Engineer: The target is a WxL domain-containing protein from Limosilactobacillus, possibly just one domain: MTLALPAPFIQADDNNVQSKSTATLTLDSNDTHLSLDAVPSFPFGTVKAGDLLSGKTLTANLSNNNKVTVTDTRLDSKGWQLAVTTTAFTNNGKTGKTIAGTLGFTPAAFSFADDKAADWTWADTKKLALPNNTHTLIASSTGDQEGTATANIDQATFNATSHDALASGEYTSTLTWNLTANSDPAASN

The starting minibinder is: SDDDDNGILTGLAFLVIIDDDMPEAQKAILKEVYGLMMDAQEEAQQRGATAVSFDFTYDENDNDVRMIVRYTFTDDDGNVRIETEEFEFTN

The predicted pose of the binder on its target:
Amino acid sequence: MTLALPAPFIQADDNNVQSKSTATLTLDSNDTHLSLDAVPSFPFGTVKAGDLLSGKTLTANLSNNNKVTVTDTRLDSKGWQLAVTTTAFTNNGKTGKTIAGTLGFTPAAFSFADDKAADWTWADTKKLALPNNTHTLIASSTGDQEGTATANIDQATFNATSHDALASGEYTSTLTWNLTANSDPAASN
Amino acid sequence: SDDDDNGILTGLAFLVIIDDDMPEAQKAILKEVYGLMMDAQEEAQQRGATAVSFDFTYDENDNDVRMIVRYTFTDDDGNVRIETEEFEFTN
Repeated sequence: MTLALPAPFIQADDNNVQSKSTATLTLDSNDTHLSLDAVPSFPFGTVKAGDLLSGKTLTANLSNNNKVTVTDTRLDSKGWQLAVTTTAFTNNGKTGKTIAGTLGFTPAAFSFADDKAADWTWADTKKLALPNNTHTLIASSTGDQEGTATANIDQATFNATSHDALASGEYTSTLTWNLTANSDPAASN
Repeated sequence: SDDDDNGILTGLAFLVIIDDDMPEAQKAILKEVYGLMMDAQEEAQQRGATAVSFDFTYDENDNDVRMIVRYTFTDDDGNVRIETEEFEFTN
């Protein structure tokens, strides 16, 4: 759906007259949306079993996939919530081999493309249990700003708290990020 | 209206466990697989996949590692399309 704003008229100049220029912006409502455009991944690299068993803190080697990007271009947006569920680290090639623990992360503030700070906020919690199949709220917006904003993750850590008998190989944990529009009771008038 | 869309994306945490007693060729294969998993996650994001997942099989007789990468695409109607890539790594 396309919205067109009314344009004010340019007044004619008569020796001492201010001129107004008008830009008309037509918003195509088919392009207005709420979307989750990017989420981070956390590569912890090569780990010796002894280090993991001793409870050493692992630090991610963050790279290009270290950001959260949200777009909210909805008209009269009421904001959004971003929540996460997680699995334990699972060895996909060897059944029954899991590692549980805590993933901590240090996010930067959200910012728009022109480096303008967003009022989109992180929750106080900067830690994710692995596994956790209930949603952990990690960020939100009240809808006061619109556009596309990105927050980098500057650091991430993992500390194992429990595990099955360890096996060598590849382990992955799946982090599922769920972006949900806030509801607002319909305003009268 | 369609302008209140919600979104779900999957990110991954990755690690690879290597024993000191493991043959060097096996260590190299596990590190190579790890790098390809990172590349697949980046490709999934660039292509607009909603998830990426990995299945590994180990051929005990010849010590090969086989990885299947699964890219999941979910459209606005909730229809799901899956693309796969397969990689083999030989000792």

Where do they meet?

Analyst: Binder residues Gly7 to Ile17 form a strand whose backbone pairs with two target segments, Phe42 to Val47 and Gly169 to Leu179. The binder's first helix and second strand add contacts alongside. All structures and outcomes here are computed predictions, with nothing measured in a lab.

Engineer: Taking that design as the baseline, is Leu30Pro predicted to gain affinity?

Analyst: No, predicted affinity falls sharply. Leu30, in the binder's helix, rests against target Gly169, whereas proline finds no steady partner. Binder Val33 and Met37 also lose target Glu170, suggesting that proline distorts the helix.

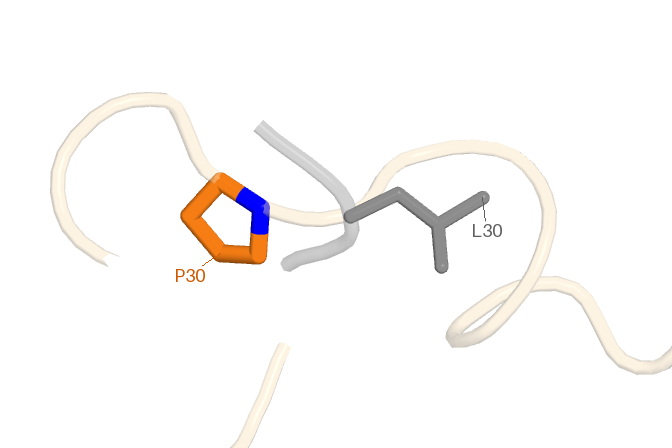
Leu30Pro, with the old binder laid onto the new pose, the old side chain gray and the new orange; target residues, blue in other close-ups, are too distant to draw. The close-ups each come from a single predicted structure, whose polar contacts are dashed; the text follows the consensus of the predictions, so the two can differ.

Engineer: How would the binder fare with Asp3Ser + Ile8Leu?

Analyst: Likely on par with the baseline, which stays. Loop position 3 has no lasting contact either way, and strand position 8 trades packing against target Asn178 for Thr176.

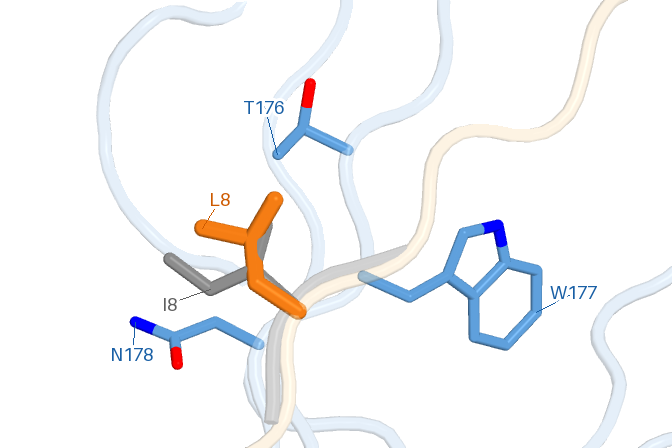
Ile8Leu beside target Thr176, Trp177 and Asn178.

Engineer: Is modelled binding worse or better with Gln41Asp?

Analyst: Better, and this becomes the baseline. On the binder's helix, glutamine touches and hydrogen-bonds to target Ser41. Aspartate keeps a bond there and adds side-chain and backbone bonds to target Asn65. Its short carboxylate seems well placed between these polar partners.

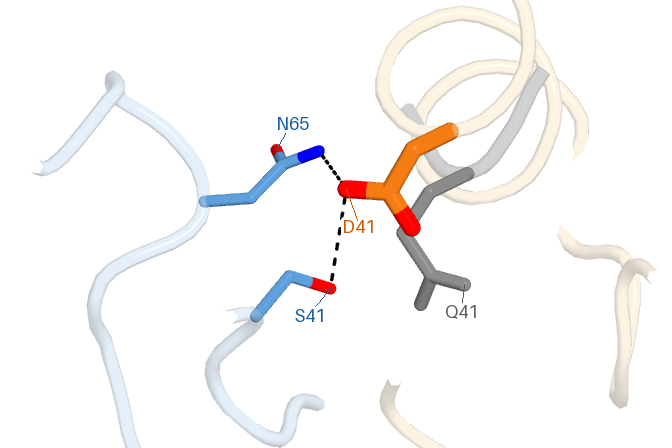
Gln41Asp with target Ser41 and Asn65.

Engineer: Is the Asp41Glu variant expected to bind worse than the baseline?

Analyst: Yes, worse. Glutamate keeps the charge and the bond to target Ser41 but loses Asn65, so the extra length probably spoils the fit.

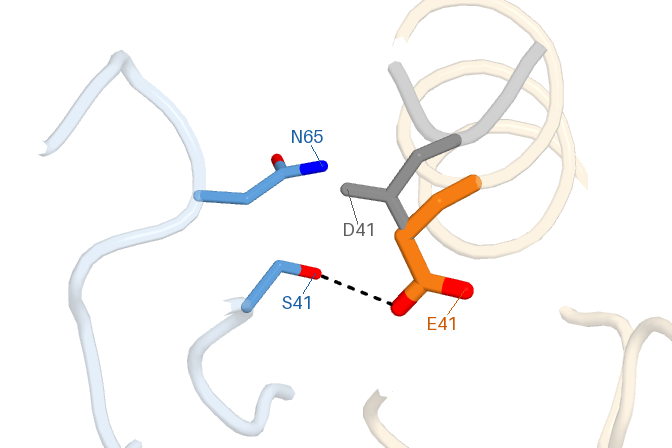
Asp41Glu with target Ser41 and Asn65.

Engineer: Does Leu9Ile + Asp41Glu raise predicted affinity?

Analyst: No, it lowers it. On the binder's strand, isoleucine retains target Leu36, Asp37 and Val39 but loses Ala38. Binder Glu41 lacks aspartate's side-chain hydrogen bonds. Since Asp41Glu hurts alone, Leu9Ile cannot be assigned the blame.

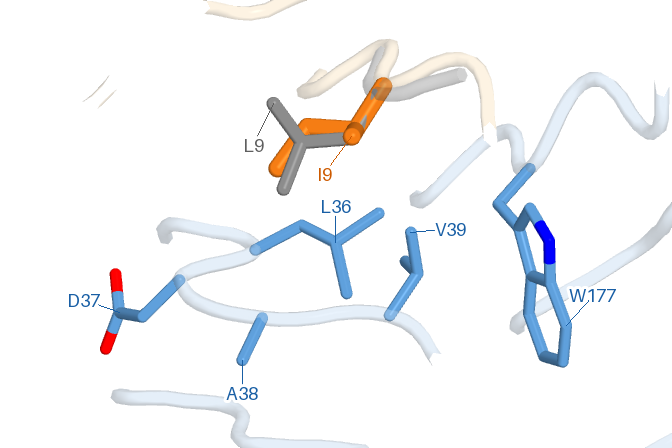
Leu9Ile among target Leu36, Asp37, Ala38, Val39 and Trp177.

Engineer: Were the binder to carry Ile8Asn + Asp41Asn, how would it fare?

Analyst: Likely worse than the baseline. Binder Asn8 hydrogen-bonds to target Asn178, which isoleucine only grazes in the baseline. Binder Asn41 keeps target Ser41 but loses Asn65. Position 41 may need negative charge as well as shortness, though this pair doesn't isolate that.

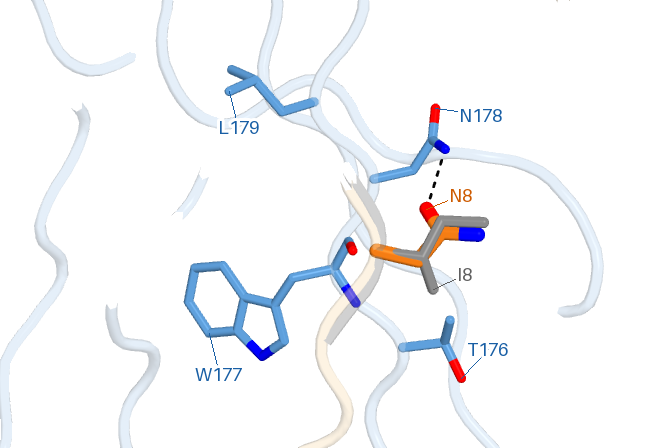
Ile8Asn beside target Thr176 through Leu179.

Engineer: Is computed binding worse or better with Asp5Gly + Leu30Arg?

Analyst: Better, and both mutations join the baseline. Binder Arg30 keeps leucine's contact with target Gly169, adding a hydrogen bond to Ser168 and a salt bridge to Glu170, despite the target's positive Lys94 nearby. Loop position 5 loses its backbone bond to target Ala181 in this model. Arginine's reach and charge plausibly explain the gain, but neither mutation appears alone.

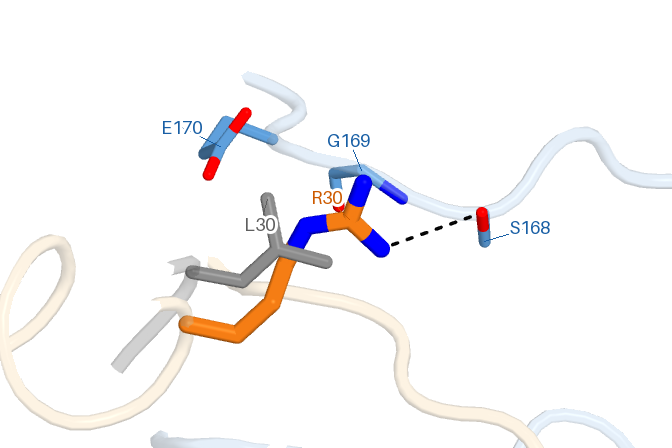
Leu30Arg with target Ser168, Gly169 and Glu170.

Engineer: Is the Phe14Leu variant predicted to bind worse than that baseline?

Analyst: Yes, worse. This strand position keeps its backbone bonds to target Phe42 and Phe44 but no longer lies against Pro43 and Thr172. The aromatic ring apparently covers a surface that leucine cannot.

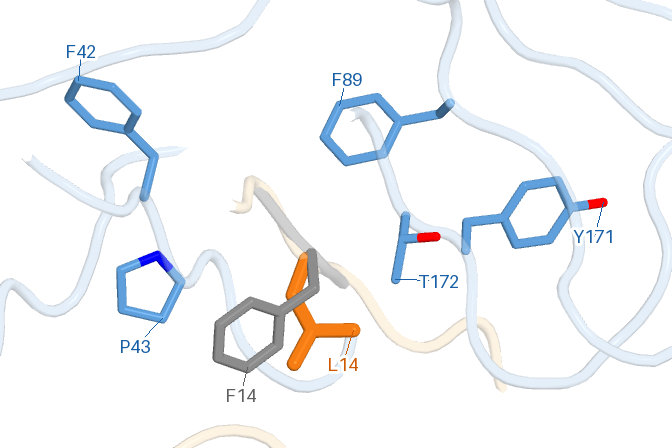
Phe14Leu among target Phe42, Pro43, Phe89, Tyr171 and Thr172.

Engineer: Does Ala13Arg + Asp62Ala bring a predicted gain in affinity?

Analyst: No, a large predicted loss. Ala13, on the binder's strand, faces target Phe89. Arginine touches more, including target Phe42, Leu103 and Leu175, but probably pays for putting bulk and charge in a hydrophobic pocket. Meanwhile, binder loop position 62 loses a salt bridge to target Lys94 and a hydrogen bond to Ser168. Either mutation could be responsible.

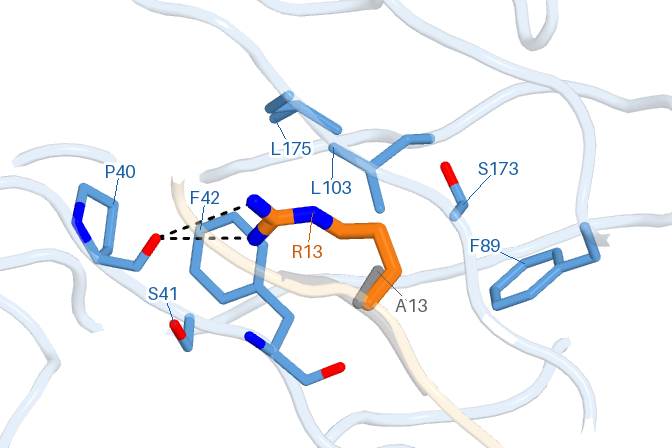
Ala13Arg among target Pro40, Phe42, Phe89, Leu103, Ser173 and Leu175.

Engineer: How would a variant carrying Asp20Glu + Phe54His compare?

Analyst: Likely level with the baseline, so neither is kept. In the binder's loop, Glu20 forms a salt bridge with target Lys48, which aspartate only brushes in the baseline. On the second strand, His54 loses phenylalanine's backbone bond to target Asn92. The effects may cancel, or both may be small.

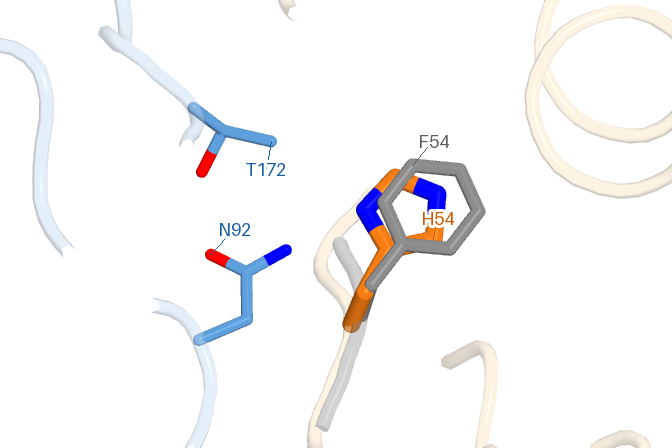
Phe54His near target Asn92 and Thr172.

Engineer: Is predicted binding worse or better with Ile17Pro?

Analyst: Far worse. Binder Ile17 nestles among target Ala49, Leu166, Ser168 and Tyr171, with a backbone bond to Gly169. The variant cannot be placed reliably, so its contacts are unknown. Proline lacks an amide hydrogen and plausibly breaks the strand pairing.

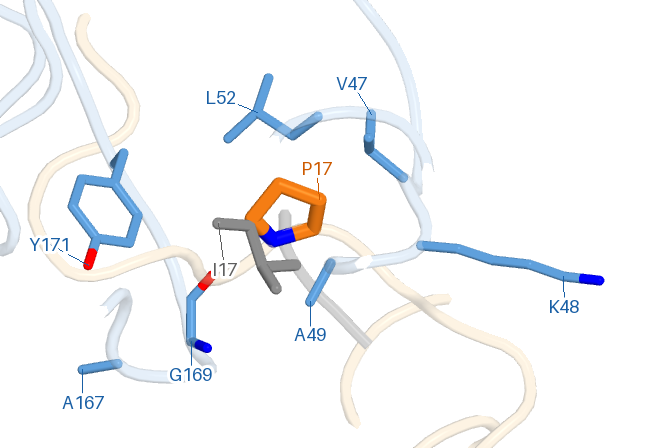
Ile17Pro laid onto the earlier design's pose, near target Ala49, Leu52, Gly169 and Tyr171.

Engineer: Is the Thr10Gln + Phe56Gln variant expected to bind worse than the baseline?

Analyst: No, it's predicted to bind better, and both are carried forward. Binder Gln10 keeps threonine's contact with target Thr174 and also reaches Thr176, forming a hydrogen bond. On the second strand, Gln56 still touches target Glu170 and adds packing and a backbone bond with Asn92. Long polar side chains seem to suit these polar surfaces, though their shares are unresolved.

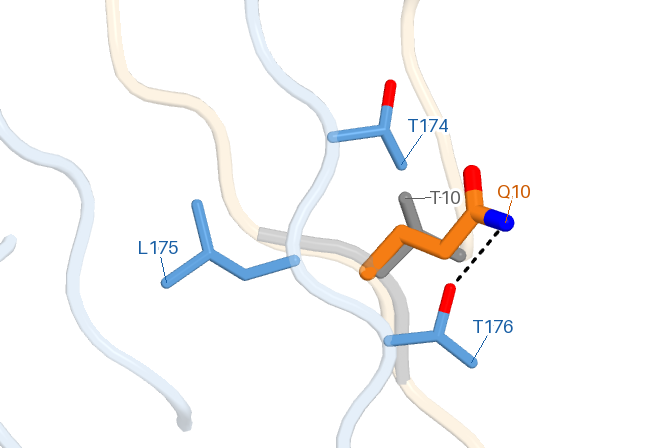
Thr10Gln beside target Thr174, Leu175 and Thr176.

Engineer: Does Phe54Thr improve computed affinity?

Analyst: No, it is about unchanged, and phenylalanine stays. Threonine replaces packing against target Asn92 with a hydrogen bond to it, apparently an even trade.

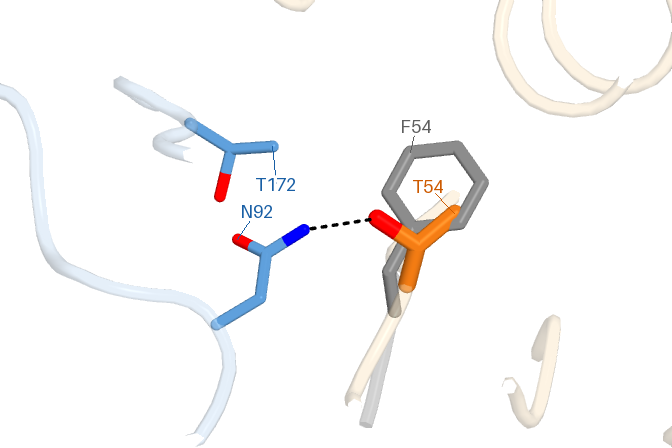
Phe54Thr near target Asn92 and Thr172.

Engineer: Were the binder to carry Ile17Phe + Asp20Phe, how would it do?

Analyst: Likely worse than the baseline. Binder Phe17 keeps its backbone bond but exchanges target Leu52 and Tyr171 for Lys48, Ala167 and Ser168, as though too large for isoleucine's niche. Binder position 20 loses the salt bridge it makes with target Lys48 in this baseline. Both could contribute.

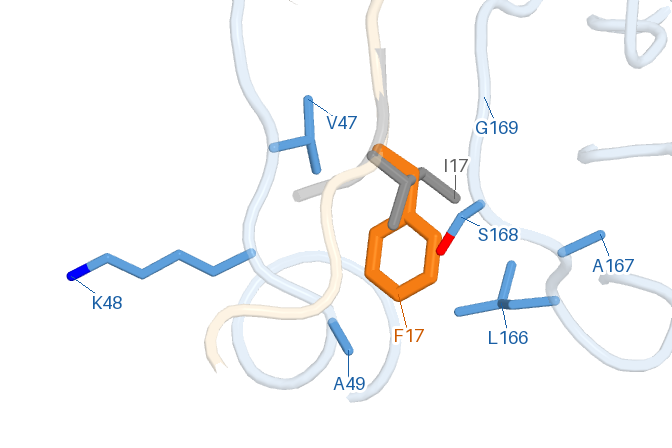
Ile17Phe among target Lys48, Ala49 and Leu166 through Gly169.

Engineer: Is modelled binding worse or better with Glu42Asp + Asp55Ala?

Analyst: Neither, so the baseline stands. Helix position 42 goes from no stable contact to skimming target Asn65, and strand position 55 hardly reaches target Asn92 with either residue. Both look peripheral.

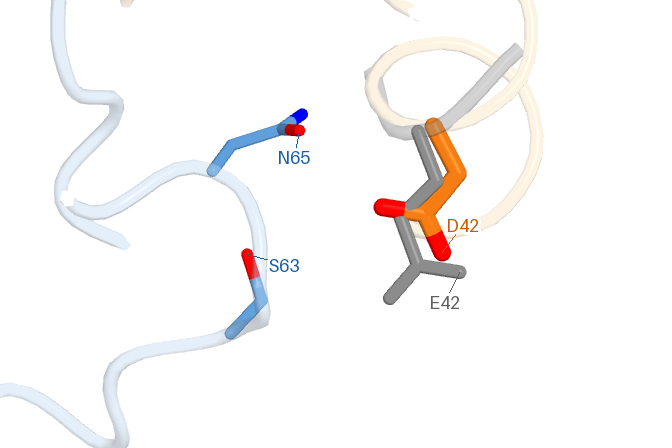
Glu42Asp near target Ser63 and Asn65.

Engineer: Which design comes out best overall?

Analyst: The one carrying Asp5Gly + Thr10Gln + Leu30Arg + Gln41Asp + Phe56Gln. It is predicted to bind far better than the start, with a confidently modelled interface: SDDDGNGILQGLAFLVIIDDDMPEAQKAIRKEVYGLMMDADEEAQQRGATAVSFDQTYDENDNDVRMIVRYTFTDDDGNVRIETEEFEFTN

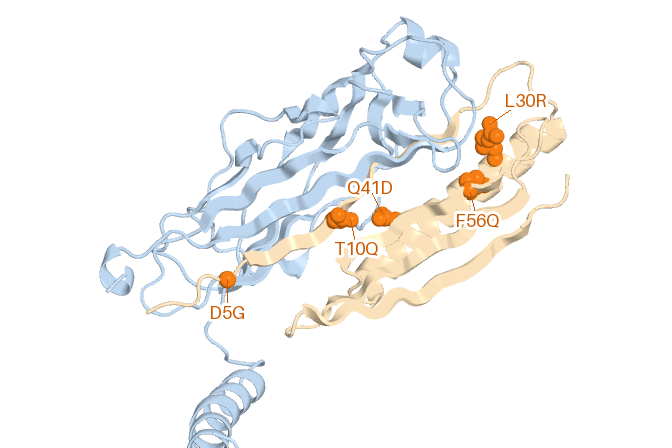
The final complex, with the target pale blue, the binder pale orange and side chains that differ from the start as orange spheres.

Engineer: What does this target want from a binder?

Analyst: The predictions favor an unbroken binder strand from position 7 to 17, paired on both edges. Its hydrophobic contacts come from Leu9, a small Ala13, an aromatic Phe14, Leu15, Val16 and a branched Ile17.

Around that strand, they favor matched polar groups, most clearly a short, acidic Asp41 facing target Ser41 and Asn65. Paired mutations also support binder Arg30 near target Glu170, binder Gln10 near target Thr176, and binder Gln56 near target Asn92. Acidic residues at binder positions 20 and 62 seem worth keeping opposite target Lys48 and Lys94, while position 54 tolerates change.

They disfavor proline at binder positions 17 and 30, leucine at 14 and longer side chains at 41. With less certainty, they also warn against bulky charge at 13 and an aromatic ring at 17.